The starting design was an 89-residue helical minibinder that lay against a largely helical patch on a bacterial twitching motility protein. All structures described here were computed, and every change in binding was a prediction rather than a measurement.

Target sequence: MRKQEIDQILSQMLYAFDNVSDLNITVGKPFQVENSGQLVKVPLKPAISTITPFQSERLALNLINGDRRLTETLIKEGSCDLSYELDSGERFRVNIFSQSGNYSIVLRKLATDIPTIEQLNLPEAFGKMALEKMALFS

Starting binder: MKLTLEKLKKIFSDPEIMFKGHGTLLFLVYFALSQKGEDLEEFIEFLKELREEYKKRAKDNPEGKKYQKDFDEGVKELIEELEEKLKEQ

The binder's third helix began at the target's Glu57, which hydrogen-bonded to the binder backbone from Gly23 to Leu26, and ran on across the target's Leu61, Ile75 and Arg68. The fifth helix covered the target's Phe54 and formed salt bridges with its Arg58. Each mutant was compared with the parent sequence, the best design up to that point.

The first mutant was L25A/E77D. Leu25 had rested on the target's Phe54, Glu57 and Arg58, and Glu77 had paired with that arginine. In the prediction, the swaps appeared detrimental to binding. No reliable pose emerged, perhaps because the shorter side chains fell short of their partners.

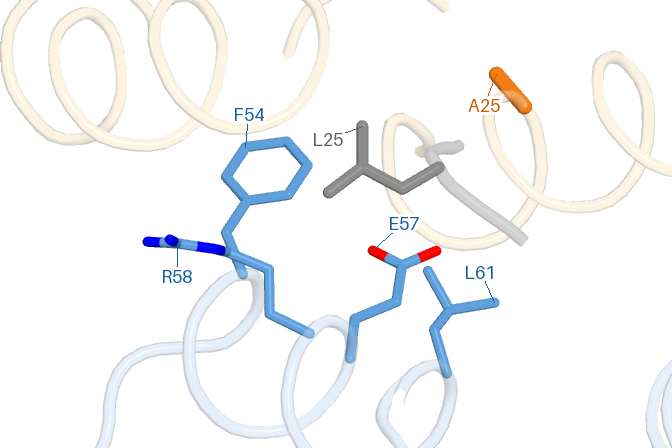
L25A, overlaid on the parent's pose, near the target's Phe54, Glu57, Arg58 and Leu61, with the old side chain gray, the new one orange and target residues blue. Only one of the repeated predictions is pictured each time, with dashes for its possible hydrogen bonds; the text goes by what most predictions agree on, which may be fewer bonds.

In S34M/E73R, Ser34 had grazed the target's Arg68 and Glu73 had bridged to its Arg58. Introducing the pair left predicted affinity about unchanged. Met34 stayed peripheral, while Arg73 lay against Arg58 and paired with the target's Glu5, which may have offset the repulsion between arginines.

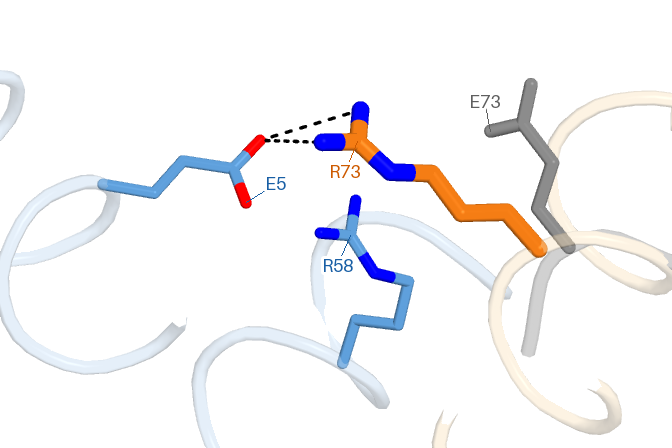
E73R with the target's Glu5 and Arg58.

The binder was next changed by H22Y/S34E, where His22 had touched the target's Gly101 and Ser34 had brushed its Arg68. What followed for modelled binding was no net effect. Tyr22 kept the glycine contact and Glu34 gained a salt bridge to Arg68, possibly too exposed to be worth much.

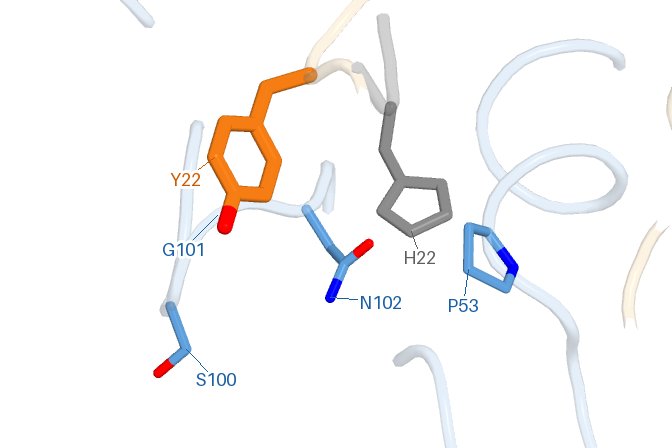
H22Y with the target's Pro53, Ser100, Gly101 and Asn102.

L33A/D70R replaced a leucine lying on the target's Arg68 and Thr71 and an aspartate hydrogen-bonded to its Thr52. The combination was computed to be highly unfavorable for binding. The placement became uncertain, plausibly through lost packing, a lost hydrogen-bond acceptor, or both.

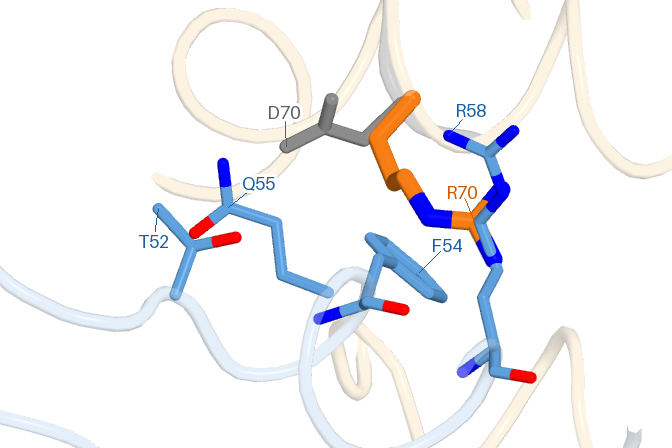
D70R, overlaid on the parent's pose, near the target's Thr52, Phe54, Gln55 and Arg58.

T24L/L78I altered Thr24, which sat on the target's Phe54, and Leu78, which had no steady target contact. This mutant was predicted to gain affinity and became the parent sequence. Leu24 kept the backbone hydrogen bond to the target's Glu57 and probably gave Phe54 a more hydrophobic partner. Ile78 made no steady contact, although an indirect contribution remained possible.

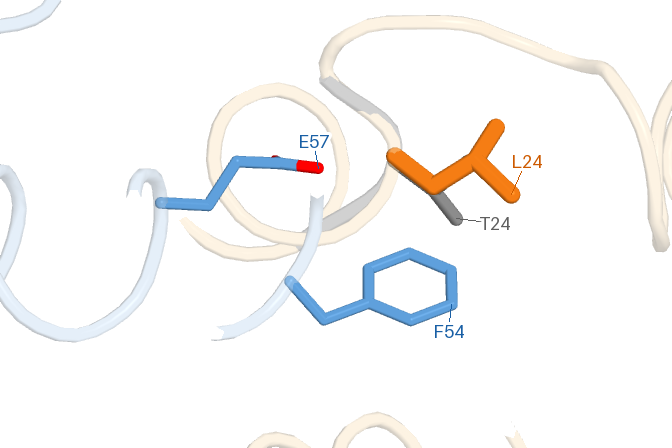
T24L with the target's Phe54 and Glu57.

L25F/F71L exchanged two binder side chains that both touched the target's Phe54. It appeared harmful to predicted binding. Phe25 reached further, to the target's Arg58 and Leu61, and Leu71 still met Phe54, but the binder's Leu33 left the target's Thr71. The wider contact may have come with a poorer fit.

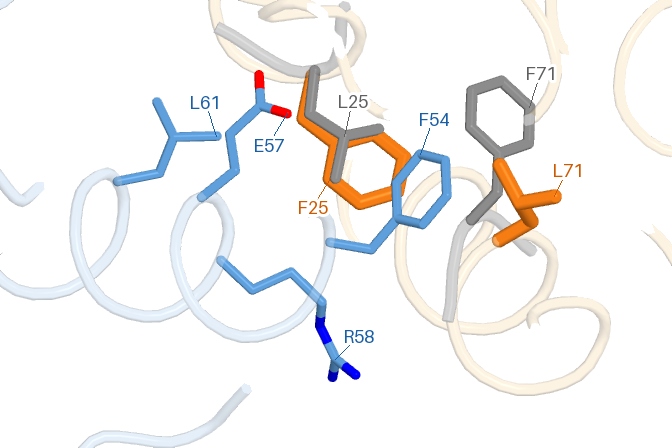
L25F and F71L with the target's Phe54, Glu57, Arg58 and Leu61.

In F27G/G74Q, Phe27 had by now no lasting target contact, and Gly74 only skimmed the target's Arg58. Introducing these swaps sharply decreased computed affinity. The model found no convincing arrangement. Glycine may have weakened the third helix, or glutamine may have crowded the interface.

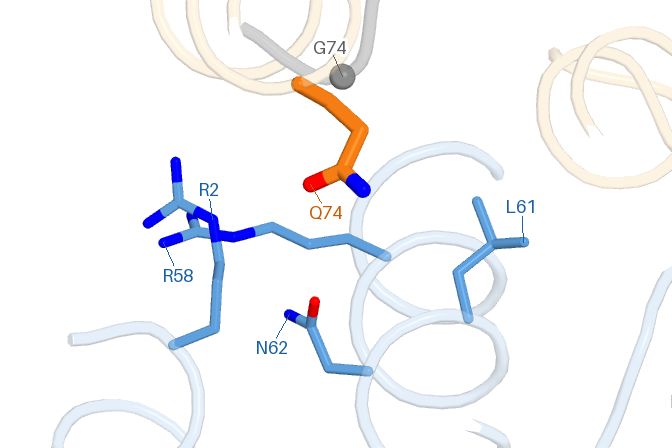
G74Q with the target's Arg2, Arg58, Leu61 and Asn62.

The binder was then changed by L25R/L33A, removing one leucine from the target's Phe54 and Glu57 and another from its Arg68 and Thr71. What followed was severe impairment of predicted binding, with no dependable pose. The third helix had presumably lost hydrophobic support at two separate points.

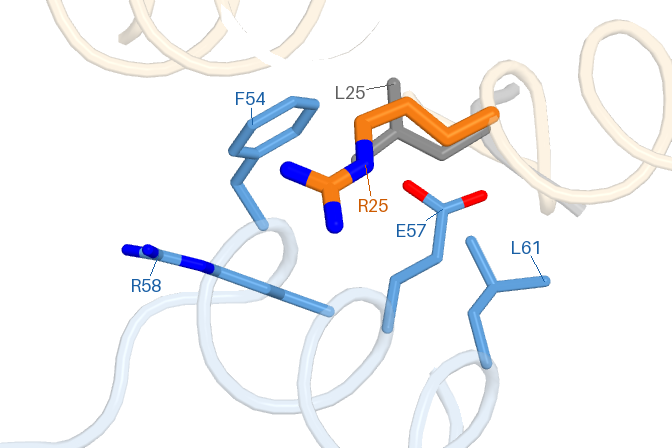
L25R with the target's Phe54, Glu57, Arg58 and Leu61.

L26N/D70E involved Leu26, nestled among the target's Leu61, Leu74, Ile75 and Tyr103, and Asp70, bonded to its Thr52. The pair was modelled as strongly unfavorable, and docking became unreliable. A polar amide would suit that hydrophobic pocket poorly, and the longer acid may also have missed Thr52.

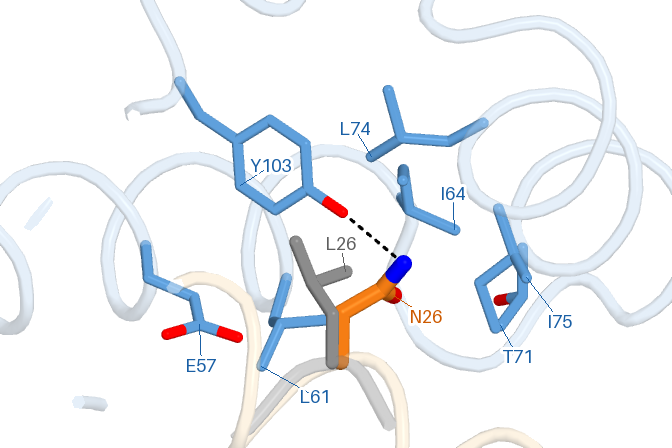
L26N with the target's Glu57, Leu61, Ile64, Thr71, Leu74, Ile75 and Tyr103.

L24N/L33E put polar groups in place of leucines touching the target's Phe54 and its Arg68 and Thr71, respectively. The mutant was expected to lose affinity. Asn24 no longer packed on Phe54, and Glu33 gave up Thr71 without forming a salt bridge to Arg68, suggesting that nonpolar contact served both sites better.

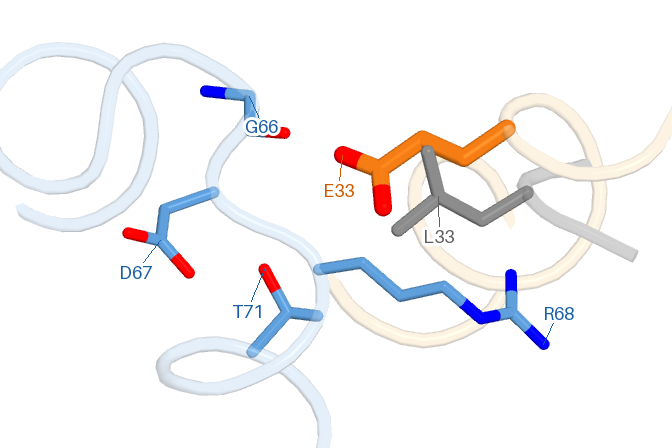
L33E with the target's Gly66, Asp67, Arg68 and Thr71.

In G23R/Y67R, Gly23 had lightly touched the target's Glu57 and Tyr103, while Tyr67 had covered its Thr52, Pro53 and Phe54. The swaps appeared inconsequential for predicted binding. Arg67 retained only Phe54, but Arg23 settled against Tyr103, so gain and loss may have cancelled.

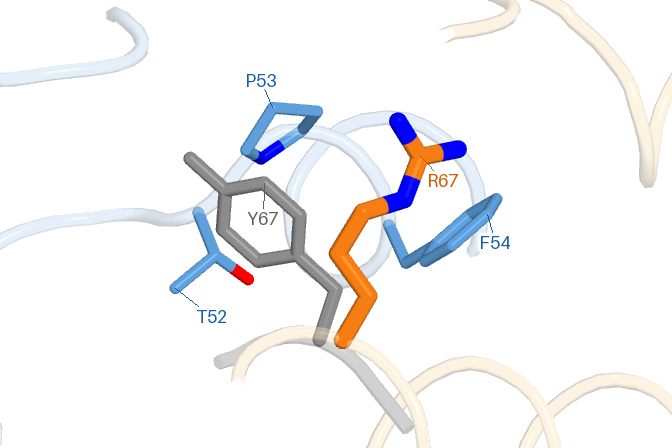
Y67R with the target's Thr52, Pro53 and Phe54.

G23R/Y30D combined the same glycine swap with replacement of Tyr30, which spanned the target's Thr71, Glu72 and Ile75. Introducing it greatly decreased modelled affinity and left the pose unresolved. Since Arg23 had just been tolerated, Asp30 was the likelier cause, removing a broad ring and bringing negative charge toward Glu72.

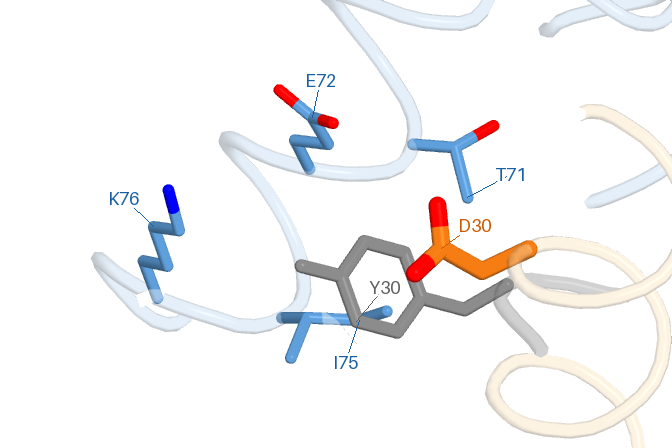
Y30D with the target's Thr71, Glu72, Ile75 and Lys76.

The binder was changed by G23Y/F71T, at the glycine beside the target's Glu57 and Tyr103 and the phenylalanine against its Phe54. The predicted result was a large impairment, without a credible complex. Threonine probably covered Phe54 poorly, although a rigid ring at binder position 23 could also have interfered.

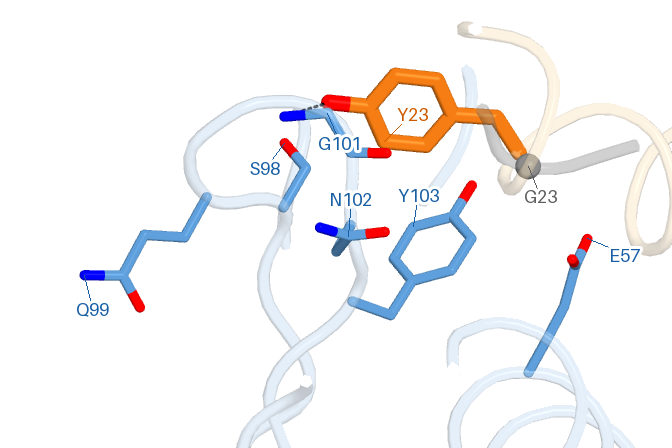
G23Y with the target's Glu57, Ser98, Gln99, Gly101, Asn102 and Tyr103.

L24F/E73Q altered Leu24, on the target's Phe54, and Glu73, now only marginally in touch with its Arg58. It was computed to be unfavorable for binding. Gln73 remained marginal, and Phe24 lost the Phe54 contact, suggesting that shape mattered there as well as hydrophobicity.

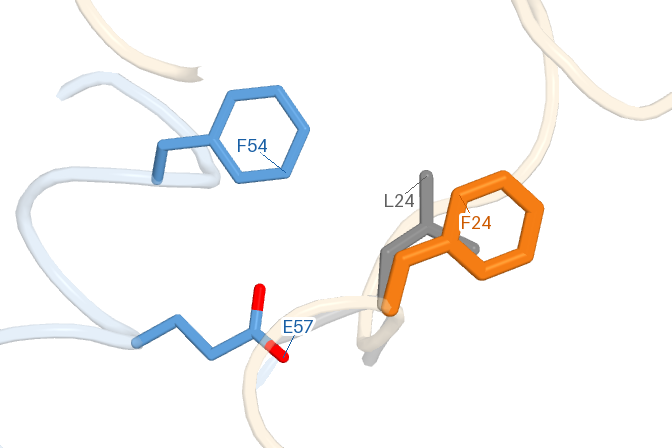
L24F with the target's Phe54 and Glu57.

In F27I/V29M, Phe27 had lacked a steady partner and Val29 had rested on the target's Leu61. The mutant was predicted to gain affinity and was carried forward as the parent sequence. Ile27 reached the target's Ile75, Met29 stayed on Leu61, and the binder's Tyr30 gained a hydrogen bond to the target's Glu72, although Leu33 lost its backbone bond to the target's Arg68. The two swaps together may have seated the helix better.

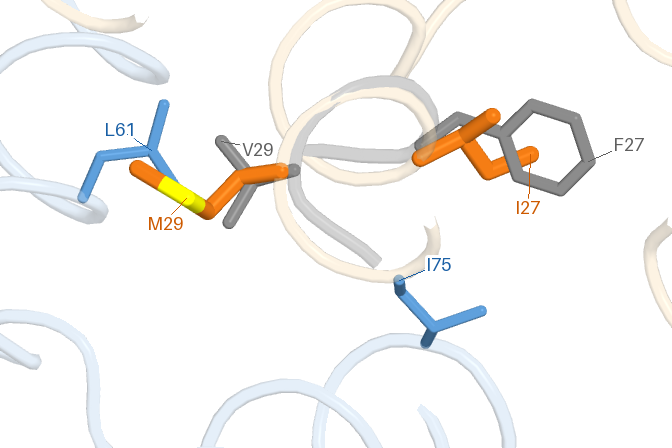
V29M and F27I with the target's Leu61 and Ile75.

H22N/E73F replaced His22, by then hydrogen-bonded to the backbone of the target's Gly101, and Glu73, at the fringe of its Arg58. It appeared beneficial to computed binding and became the new parent sequence. Asn22 preserved the hydrogen bond, while Phe73 packed on Arg58. Aromatic rings pair well with arginine, which offered a plausible explanation, though neither swap was tested alone.

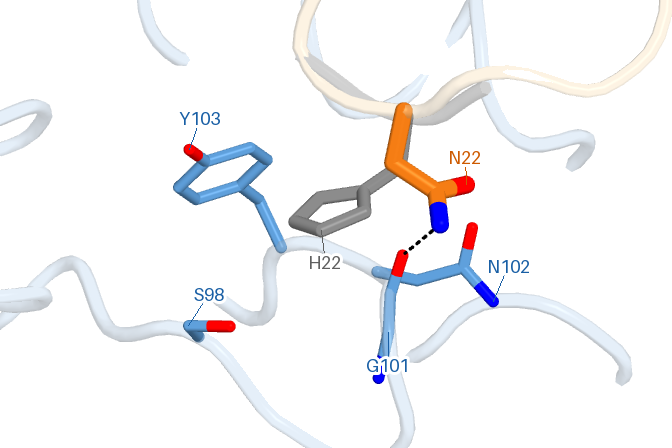
H22N with the target's Ser98, Gly101, Asn102 and Tyr103.

In D70H/F71V, both original residues had touched the target's Phe54, and Asp70 had also bonded to its Thr52. Introducing the swaps drastically decreased predicted affinity, and no trustworthy pose remained. The small valine and the loss of the carboxylate could each have loosened the fifth helix.

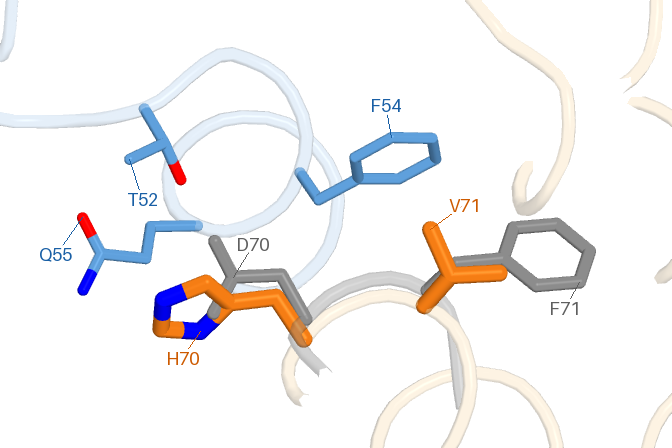
D70H and F71V with the target's Thr52, Phe54 and Gln55.

The binder was changed by L25T/Y67N, where Leu25 had lain on the target's Phe54 and Glu57, and Tyr67 on its Thr52, Pro53 and Phe54. Modelled binding was heavily impaired. Thr25 added a hydrogen bond to Glu57, but the binder's Leu24 and Leu26 lost their backbone bonds to it, and Asn67 touched only Phe54. One new bond apparently could not replace the original network and packing.

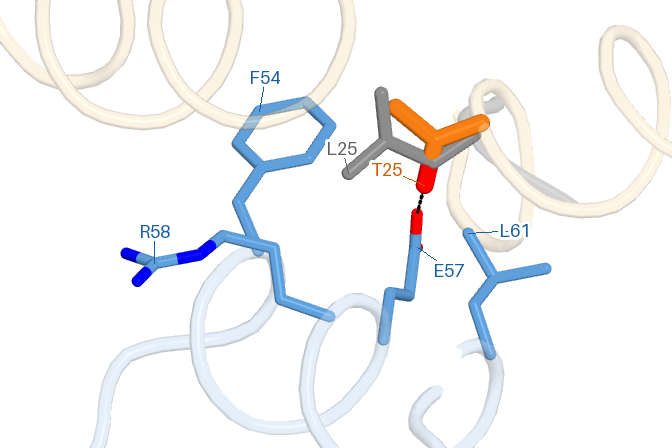
L25T with the target's Phe54, Glu57, Arg58 and Leu61.

L33F/S34E altered Leu33, against the target's Gly66 and Arg68, and Ser34, at the edge of that arginine. The pair was predicted to be unfavorable. Phe33 added the target's Thr71 and Glu34 bridged to Arg68, so the contacts did not explain the decline. The earlier tolerance of Glu34 pointed tentatively to the phenylalanine.

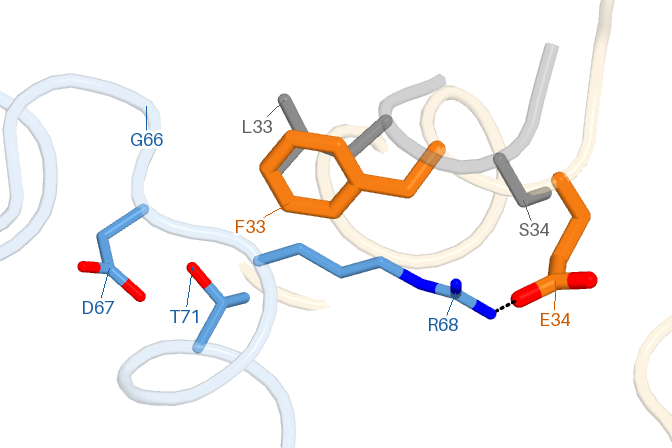
L33F and S34E with the target's Gly66, Asp67, Arg68 and Thr71.

The best design overall carried H22N/T24L/F27I/V29M/E73F/L78I and was predicted to bind far better than the starting design. In its confidently modelled interface, Ile78 had come to touch the target's Leu61, while the Ile27 contact was no longer evident.

Final binder: MKLTLEKLKKIFSDPEIMFKGNGLLLILMYFALSQKGEDLEEFIEFLKELREEYKKRAKDNPEGKKYQKDFDFGVKEIIEELEEKLKEQ

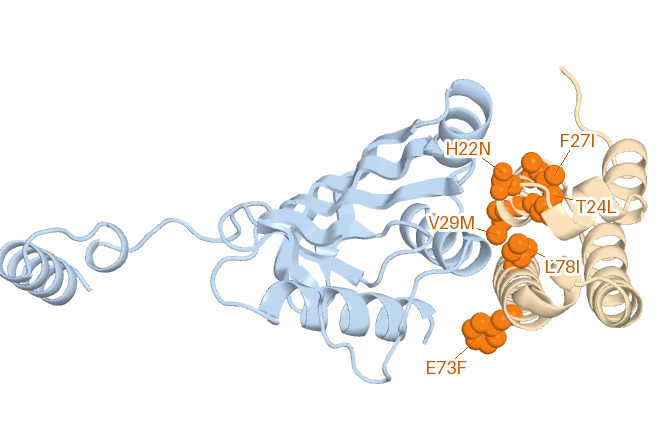
The final complex, with the target pale blue, the binder pale orange and side chains differing from the start as orange spheres.

The predictions favored a binder that offered the backbone of positions 23 to 26 to the target's Glu57 and surrounded its Phe54 with Leu24, Leu25, Tyr67 and Phe71, with Asp70 bonded to the target's Thr52. Along the third helix, they favored Leu26 in the hydrophobic pocket, Met29 on the target's Leu61, Tyr30 across its Glu72 and Ile75, and Leu33 against its Arg68. The target's Arg58 was best met by Phe73 together with the charge of Glu77. With the caution that swaps always came in pairs, the changes to avoid were small or polar replacements for the central leucines and for Tyr30 or Phe71, aromatic rings at binder positions 24, 25 and 33, and loss of Asp70. An added salt bridge at the rim brought no evident predicted gain.